Interviewer: The target is a hemerythrin-like domain-containing protein from Actinomycetes.
Target sequence: MTTTKHDLVSVITEDHRAFERIFKELESGKGGDRHRKDLVDHVIAELVRHSVAEEQHMYPAARKHIPNGDDVVGHELEEHAEAERVMNDLIGLEPKDKRFDELVSKLIEDVRHHIEEEESDLLPKLQASCSPEDLRELGKKVLRAKEIAPTRPHPAAPDQPPANRILGPGTAFIDKIRDALEGRTT
Starting binder: RMSPEEKEAFILRWAEAGQRLMEDQEEVMEEMGGEYEEGIREDQERSIRLFLLLFKVEYRRAN

This is the structural model for those sequences.
């Protein structure tokens, strides 16, 4: 018996279980305001990494392989958009703000609903429509996409970018990063 | 808290990651576009927005 940890279904559901553990800790009321804020920021970061990977790989595959896949994915994307709005409102709030607890509760409720729909509908449909090999390949792609965000500075292999080799002049993505830092609308 | 040099390095690392995200998007469109192109473009536009949200969260956590 070989332990396969990284087909699509296991990768997605392991994330869902990790979110639920964090939600239960948030609901427990343990810790002070600093702990609560740190935990909310952490779960937002993890939710966003998860959602980016789904949108990069799982949803395109679902559109292609599931009957009426565009409709199925469209519904899931509406839920991602609502969660995104809640997360955007949350990232600027401190726990003393009355809206903080309200938005945390809404985020938890919306994400739990989304998780249930994916696990009861979309994931079974992908599992029925894709070979085990396809699911393993999608799992690898999702894991890689979750890791695409930068790691913390590497102490053993510091990287100093030679500006003329690493950055292409005029890349639109650096402008998007600077715009996001300044709070401009997307 | 980050120094100005650390902030610039942080920004550059995230810009490089975003460029890699877009390169992966090009591969997905080549493999799966065809009749699904419009929907996949929606997925990809949302993915960029969420990536930028992730940057904002992580930038705040580092400061």
């Amino acid at each position: 018996m070989t332990t396969t940890k990284h087909d699509l279904v296991s990768v997605i559901t392991e994330d869902h279980r990790a979110f639920e553990r964090i939600f239960k800790e948030l609901e427990s009321g343990k810790g002070g305001d600093r702990h609560r804020k740190d935990l909310v920021d952490h779960v937002i970061a993890e939710l966003v990494r998860h959602s980016v990977a789904e949108e990069q790989h799982m949803y395109p595959a679902a559109r292609k392989h599931i009957p009426n896949g565009d409709d199925v994915v469209g519904h899931e994307l509406e839920e991602h958009a609502e969660a995104e709005r809640v997360m955007n409102d949350l990232i600027g709030l401190e726990p003393k703000d009355k809206r903080f607890d309200e938005l945390v509760s809404k985020l938890i409720e919306d994400v739990r609903h989304h998780i249930e729909e994916e696990e009861s509908d979309l994931l079974p449909k992908l599992q029925a429509s894709c070979s085990p090999e396809d699911l393993r390949e999608l799992g690898k792609k999702v894991l890689r996409a979750k890791e695409i965000a930068p790691t913390r500075p590497h102490p053993a292999a510091p990287d100093q970018p030679p500006a003329n080799r690493i950055l292409g002049p005029g890349t639109a993505f650096i402008d998007k990063i600077r715009d996001a830092l300044e709070g401009r609308t997307t | 808290r980050m120094s100005p040099e650390e902030k610039e390095a942080f920004i550059l690392r995230w810009a490089e990651a975003g460029q890699r995200l877009m390169e992966d998007q090009e591969e997905v469109m080549e493999e799966m576009g065809g009749e699904y192109e419009e929907g996949i473009r929606e997925d990809q536009e949302r993915s960029i927005r969420l990536f930028l949200l992730l940057f904002k969260v992580e930038y705040r956590r580092a400061n």
Everything discussed here, structures and binding outcomes alike, is computed from predicted complexes; none of it is measured. The first edit is L21→D. Is the L21→D variant going to bind the target worse?

Designer: In the starting design, L21 sits on helix 1 of the binder. Its side chain lies against the target's Q56, and its backbone hydrogen-bonds to that same residue. Yes, worse: the prediction is a large loss. D21 keeps only a marginal contact with the target's I148, and the binder's Q25 loses its own hydrogen bond to Q56. A likely reason is that a charged side chain replaces a greasy one at a contact surface. The starting design remains the current lead.

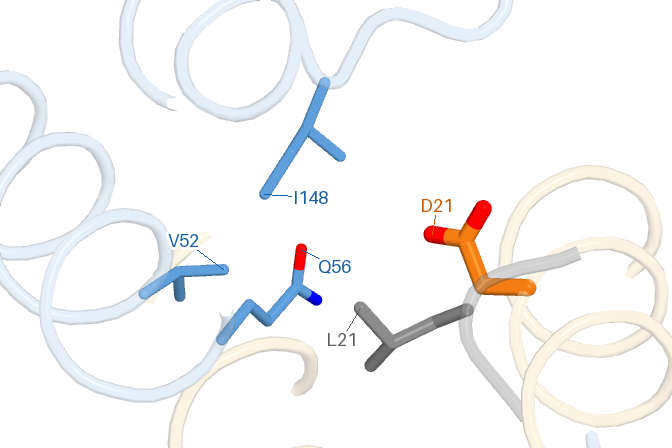
L21→D close-up, with the old side chain in gray, the new one in orange and the target's V52, Q56 and I148 in blue. In every panel, a dashed line is a polar contact in that particular model; a bond that most other predictions lack is treated as absent in the text.

Interviewer: Next is L12→A, also on helix 1. Would it hurt how this binder sticks to the target?

Designer: L12 rests against the target's L167, one greasy side chain on another. No, likely no real effect: the variant is predicted to bind about as well as the current lead, which stays in place. A12 makes no lasting contact with the target. The inference is that L12's contact adds little to predicted binding, even though it looks sensible on paper.

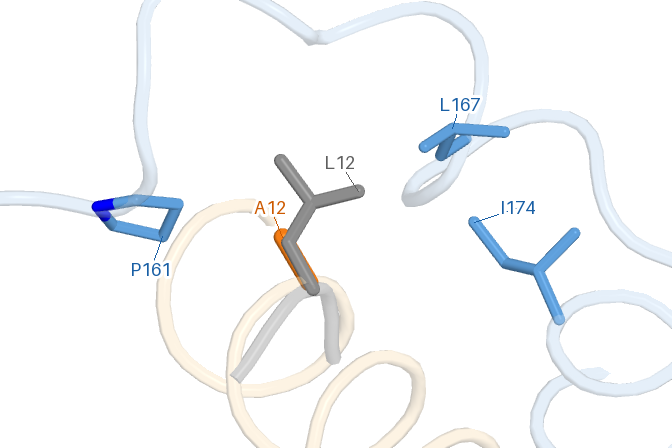
L12→A close-up, with the target's P161, L167 and I174.

Interviewer: Say whether E8→F hurts or helps the binder's binding to the target.

Designer: E8, near the start of helix 1, forms a salt bridge with the target's R178. Neither, by the prediction: binding comes out about equal, and the lead doesn't change. F8 finds no stable partner on the target, so the salt bridge goes and nothing replaces it at that position. Elsewhere, the binder's K56 picks up a contact with the target's I91, while L12 and A17 lose theirs. The salt bridge probably contributes little here.

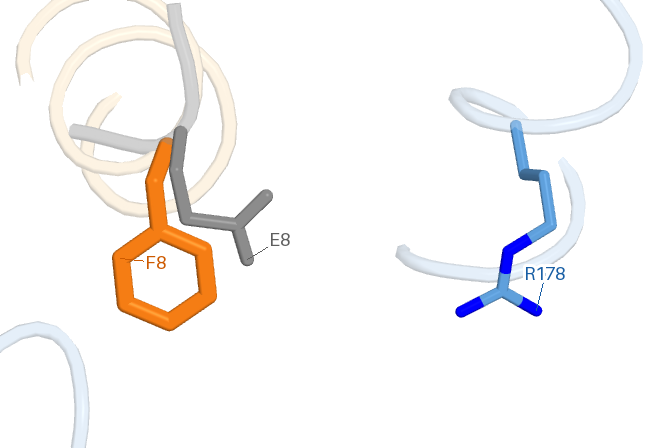
E8→F close-up, with the target's R178.

Interviewer: Now helix 2, with I40→L. Is the I40→L variant going to bind the target worse?

Designer: I40 sits near the start of that helix, against the target's P60. No, about equally, according to the prediction, so the edit isn't carried forward. L40 covers the same proline. Around it, the binder's E31 loses its salt bridge with K141 and G39 loses its backbone hydrogen bond to R63, while L50 gains a contact with V48. Isoleucine and leucine are equally greasy and alike in size, which probably explains why the swap is neutral.

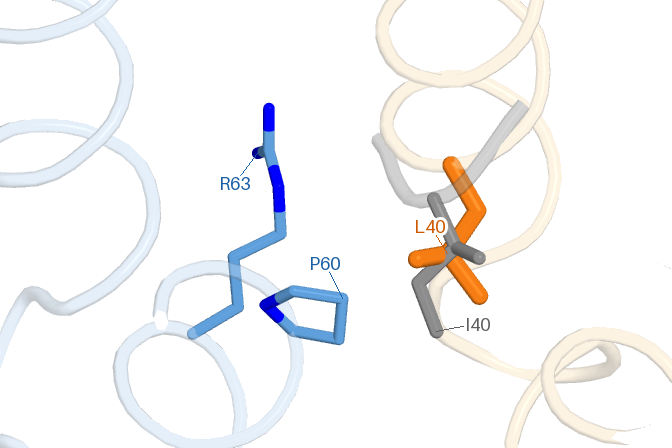
I40→L close-up, with the target's P60 and R63.

Interviewer: Would Q19→S hurt how this binder sticks to the target?

Designer: Q19 is on helix 1 and only grazes the target's T171 and F173. No, likely no real effect: predicted binding is about the same and the lead stands. What makes this one instructive is that S19 gains visible contacts. Its side chain hydrogen-bonds to the backbone of the target's P169 and G170, and it also touches P169. Meanwhile the binder's R20 loses its contact with I148. The contacts alone don't say why the new hydrogen bonds bring no gain.

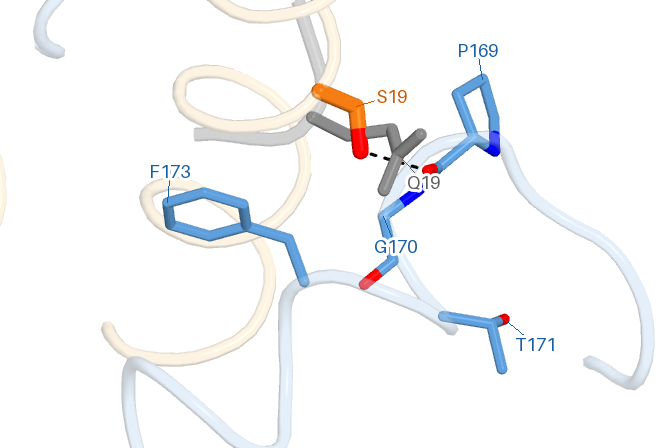
Q19→S close-up, with the target's P169, G170, T171 and F173.

Interviewer: Say whether R60→Q hurts or helps the binder's binding to the target.

Designer: R60 lies toward the end of helix 2, where its side chain hydrogen-bonds to the backbone of the target's I91. Neither: the variant is predicted to match the current lead, not beat it. Q60 keeps that hydrogen bond and adds another to the target's D41. Glutamine gives up arginine's positive charge but stays polar, and that seems to be enough at this spot.

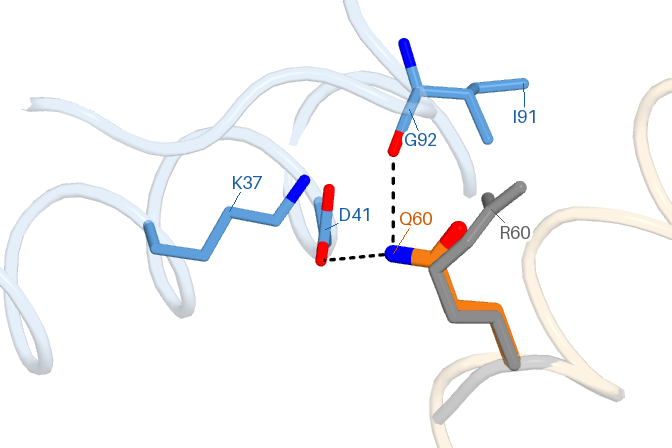
R60→Q close-up, with the target's K37, D41, I91 and G92.

Interviewer: Is the L54→T variant going to bind the target worse?

Designer: L54 is in the middle of helix 2, set among the target's A45, V48 and R49. Yes, worse, and by a wide margin in the prediction, so L54 stays. T54 holds on to V48 alone. The binder's E42 also loses its salt bridge with R63, although Q19 and L50 each gain a contact. Threonine is smaller and more polar than leucine, so it probably covers this greasy part of the target poorly.

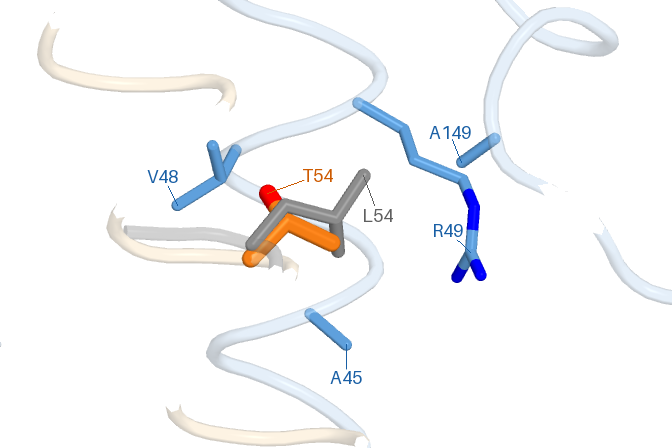
L54→T close-up, with the target's A45, V48, R49 and A149.

Interviewer: Two positions along is K56→A. Would that hurt how this binder sticks to the target?

Designer: K56 hydrogen-bonds to the target's N88 and lies along A180. Yes, it's predicted to hurt, and plainly so; the lysine is kept. A56 merely brushes R184, with both of the earlier contacts gone. The likely reason is reach and polarity: alanine is too short to touch what lysine touched, and it has no polar group to offer N88.

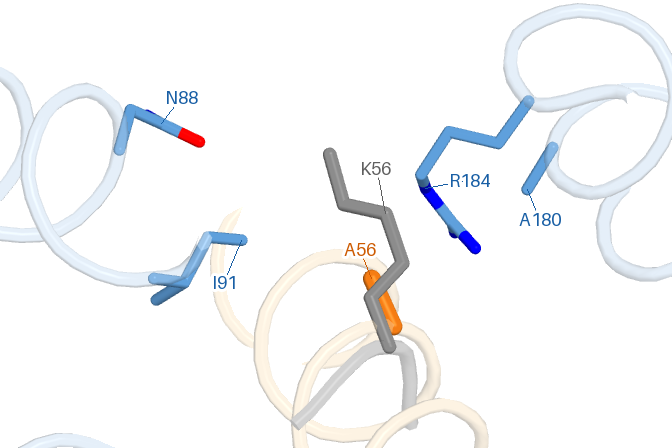
K56→A close-up, with the target's N88, I91, A180 and R184.

Interviewer: Say whether L53→S hurts or helps the binder's binding to the target.

Designer: L53, on helix 2 beside L54, sits against the target's V48 and M87. Hurts, and the predicted loss is large, so the lead is unchanged. The model doesn't place this variant reliably on the target, so there are no new contacts worth reading. A fair inference is that a small polar serine can't stand in for a leucine that faces greasy target residues.

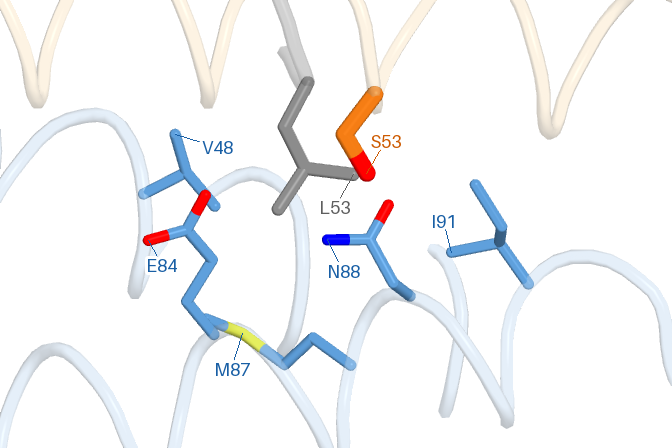
L53→S close-up, with the variant laid onto the earlier design's pose beside the target's V48, E84, M87, N88 and I91.

Interviewer: Then Y59→F, further along helix 2. Is the Y59→F variant going to bind the target worse?

Designer: The ring of Y59 rests on the target's L181. No, about equally, by the prediction, and the tyrosine stays. F59 rests on the same leucine. The two side chains differ only by a hydroxyl group, so the ring is probably what matters in this contact, and the hydroxyl adds little.

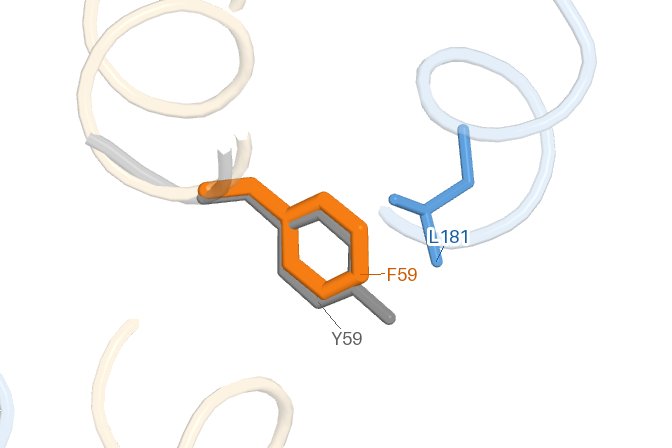
Y59→F close-up, with the target's L181.

Interviewer: Would F55→L hurt how this binder sticks to the target?

Designer: F55 is on helix 2, against the target's I177, A180 and L181. No, it should help, actually: the prediction is plainly better, and F55→L is carried forward into a new current lead. L55 still covers I177 and L181 but lets go of A180. On helix 1, F10 now reaches L181, I11 reaches R178, and the side chain of R13 hydrogen-bonds to the backbone of A149, while W14 and A17 lose contact with P150. One possible reading is that leucine stays greasy but takes less room, which lets neighbors settle better.

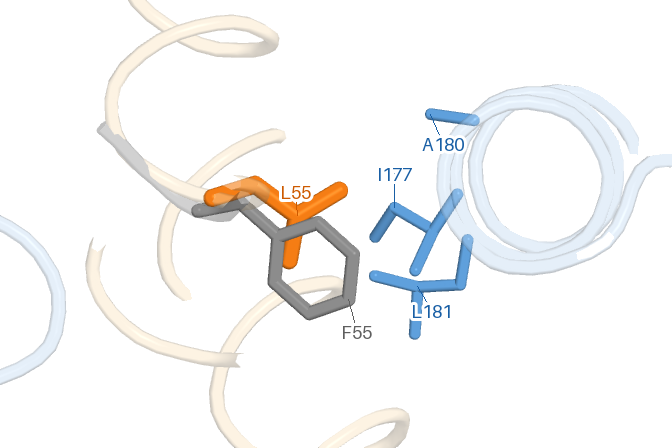
F55→L close-up, with the target's I177, A180 and L181.

Interviewer: With L55 in place, say whether R46→S hurts or helps the binder's binding to the target.

Designer: In the current lead, R46 on helix 2 forms salt bridges with the target's E55 and E84 and lies against L77, H80 and A81. Helps: predicted binding is plainly better, so the lead now carries both F55→L and R46→S. That's surprising, because S46 keeps just a hydrogen bond to E55. Nearby, the binder's R49 gains contact with E84, L50 with V48 and D43 with E55, while E42 loses its salt bridge with R63. The contacts don't really explain the gain; at most, they suggest that the neighbors make up for some of what arginine did.

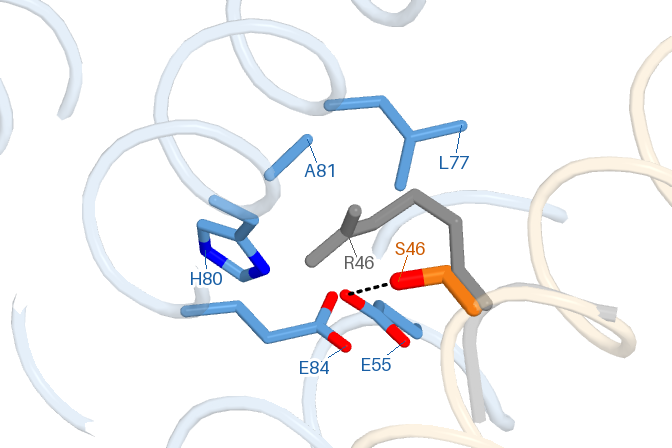
R46→S close-up, with the target's E55, L77, H80, A81 and E84.

Interviewer: Back to position 60, this time with R60→K. Is the R60→K variant going to bind the target worse?

Designer: In this lead, R60 has only light contact with the target's I91 and G92. No, about equally, the prediction says, so arginine stays. K60 settles against I91. Since glutamine was also neutral here, in the earlier background, the position seems to accept several long polar side chains.

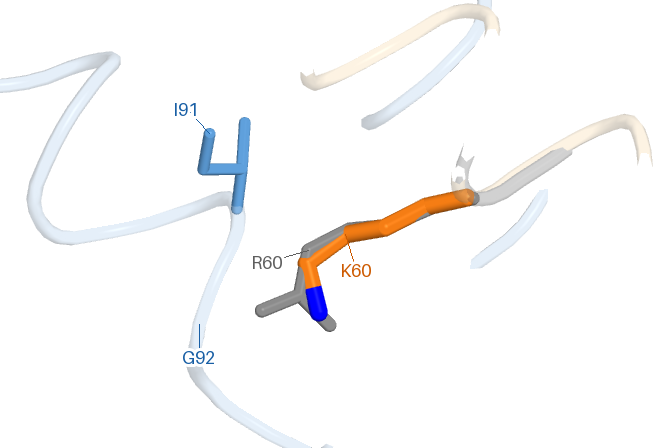
R60→K close-up, with the target's I91 and G92.

Interviewer: Would E42→D hurt how this binder sticks to the target?

Designer: E42, early in helix 2, just skims the target's R63 and L77. No, likely no real effect: predicted binding is about the same, and the edit isn't kept. D42 skims the same two residues. The negative charge is unchanged and the contact was slight to begin with, so a neutral outcome is reasonable.

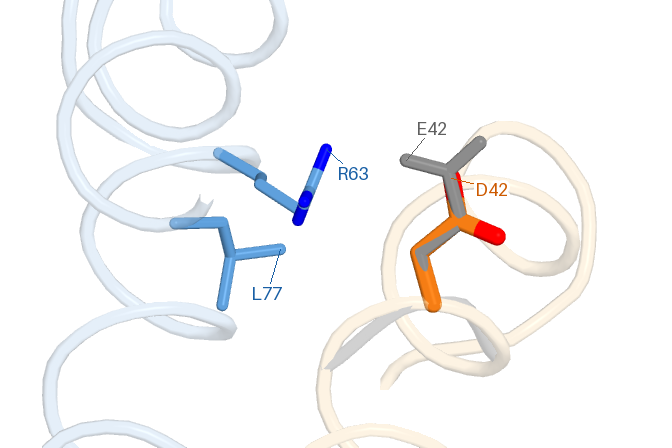
E42→D close-up, with the target's R63 and L77.

Interviewer: Say whether S47→A hurts or helps the binder's binding to the target.

Designer: S47 is on helix 2. Its side chain hydrogen-bonds to the target's E55 and Q56, and its backbone also bonds to E55. Neither: the prediction is about even, and serine stays. A47 keeps the backbone hydrogen bond and lies against Q56, but the side-chain bonds are gone. The binder's L21 regains its backbone hydrogen bond to Q56. Serine's hydroxyl is probably not essential here.

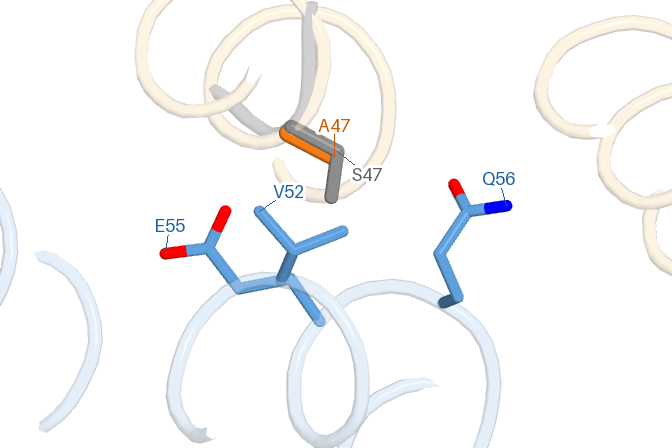
S47→A close-up, with the target's V52, E55 and Q56.

Interviewer: On helix 1, there's A15→P. Is the A15→P variant going to bind the target worse?

Designer: A15 sits against the target's I174. Yes, worse, a plain loss in the prediction, so alanine remains. P15 touches I174 and I177 as well, so local contact isn't what's missing. But E8 loses its salt bridge with R178, I11 its contact with R178, and R13 its hydrogen bond to the backbone of A149. Proline tends to disrupt a helix when placed in its middle, which probably disturbs helix 1.

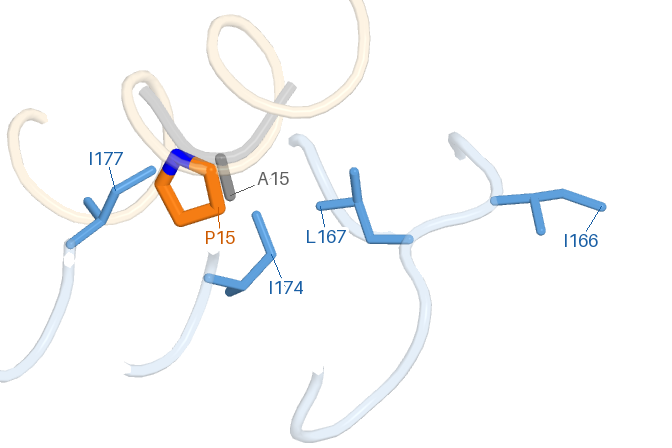
A15→P close-up, with the target's I166, L167, I174 and I177.

Interviewer: Would L50→V hurt how this binder sticks to the target?

Designer: L50, on helix 2, touches the target's V48, S51, V52 and E84. Yes, it's predicted to hurt, plainly, and the lead keeps its leucine. V50 still meets V48, V52 and E84 but loses S51. The binder's D24 and E42 gain salt bridges with R144 and R63, yet the prediction still falls. Valine is greasy but smaller, so it probably fills this site less well.

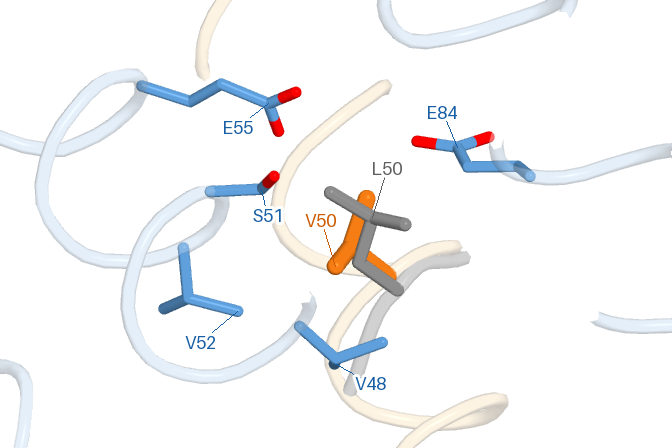
L50→V close-up, with the target's V48, S51, V52, E55 and E84.

Interviewer: Which design comes out best overall?

Designer: The one carrying F55→L and R46→S. It is predicted to bind far better than the starting design, with a confidently modelled interface.
Final binder: RMSPEEKEAFILRWAEAGQRLMEDQEEVMEEMGGEYEEGIREDQESSIRLFLLLLKVEYRRAN

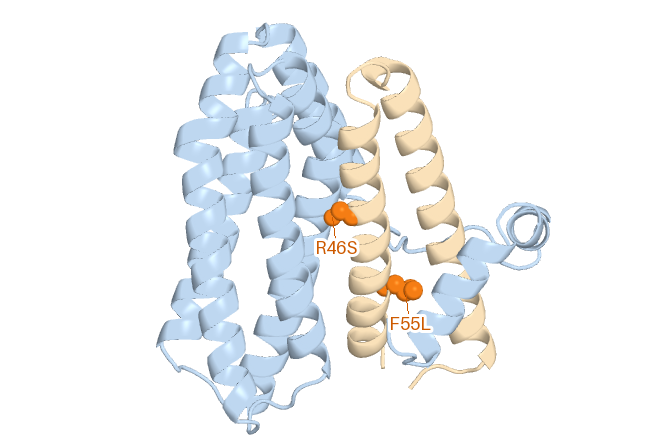
The whole final complex, with the target in pale blue, the binder in pale orange and the changed side chains, L55 and S46, as orange spheres.

Interviewer: So what does this target want from a binder?

Designer: Above all, the predictions favor a greasy face on helix 2. Leucines at 50, 53 and 54 meet a target surface that includes A45, V48, V52 and M87. Small or polar replacements at 53 and 54 cost the most, and even valine at 50 is a step down. Position 55 also wants a greasy side chain, with leucine favored over the bulkier phenylalanine against I177 and L181.

Position 56 favors a long polar side chain such as lysine, which can reach N88 and A180; alanine is too short. Position 46 favors serine over arginine despite the lost salt bridges, though that was tried only with L55 already present, and the reason is unclear.

On helix 1, position 21 favors leucine beside Q56, and aspartate is one to avoid. Position 15 favors alanine near I174, and proline is best kept out of the helix there.

Other positions look forgiving to the edits tried: 8, 12, 19, 40, 42, 47, 59 and 60. Several of those edits made or broke hydrogen bonds or salt bridges without moving the prediction, so an extra polar contact isn't a reliable sign of improvement here. Keeping the leucines of helix 2 in place is the safer priority.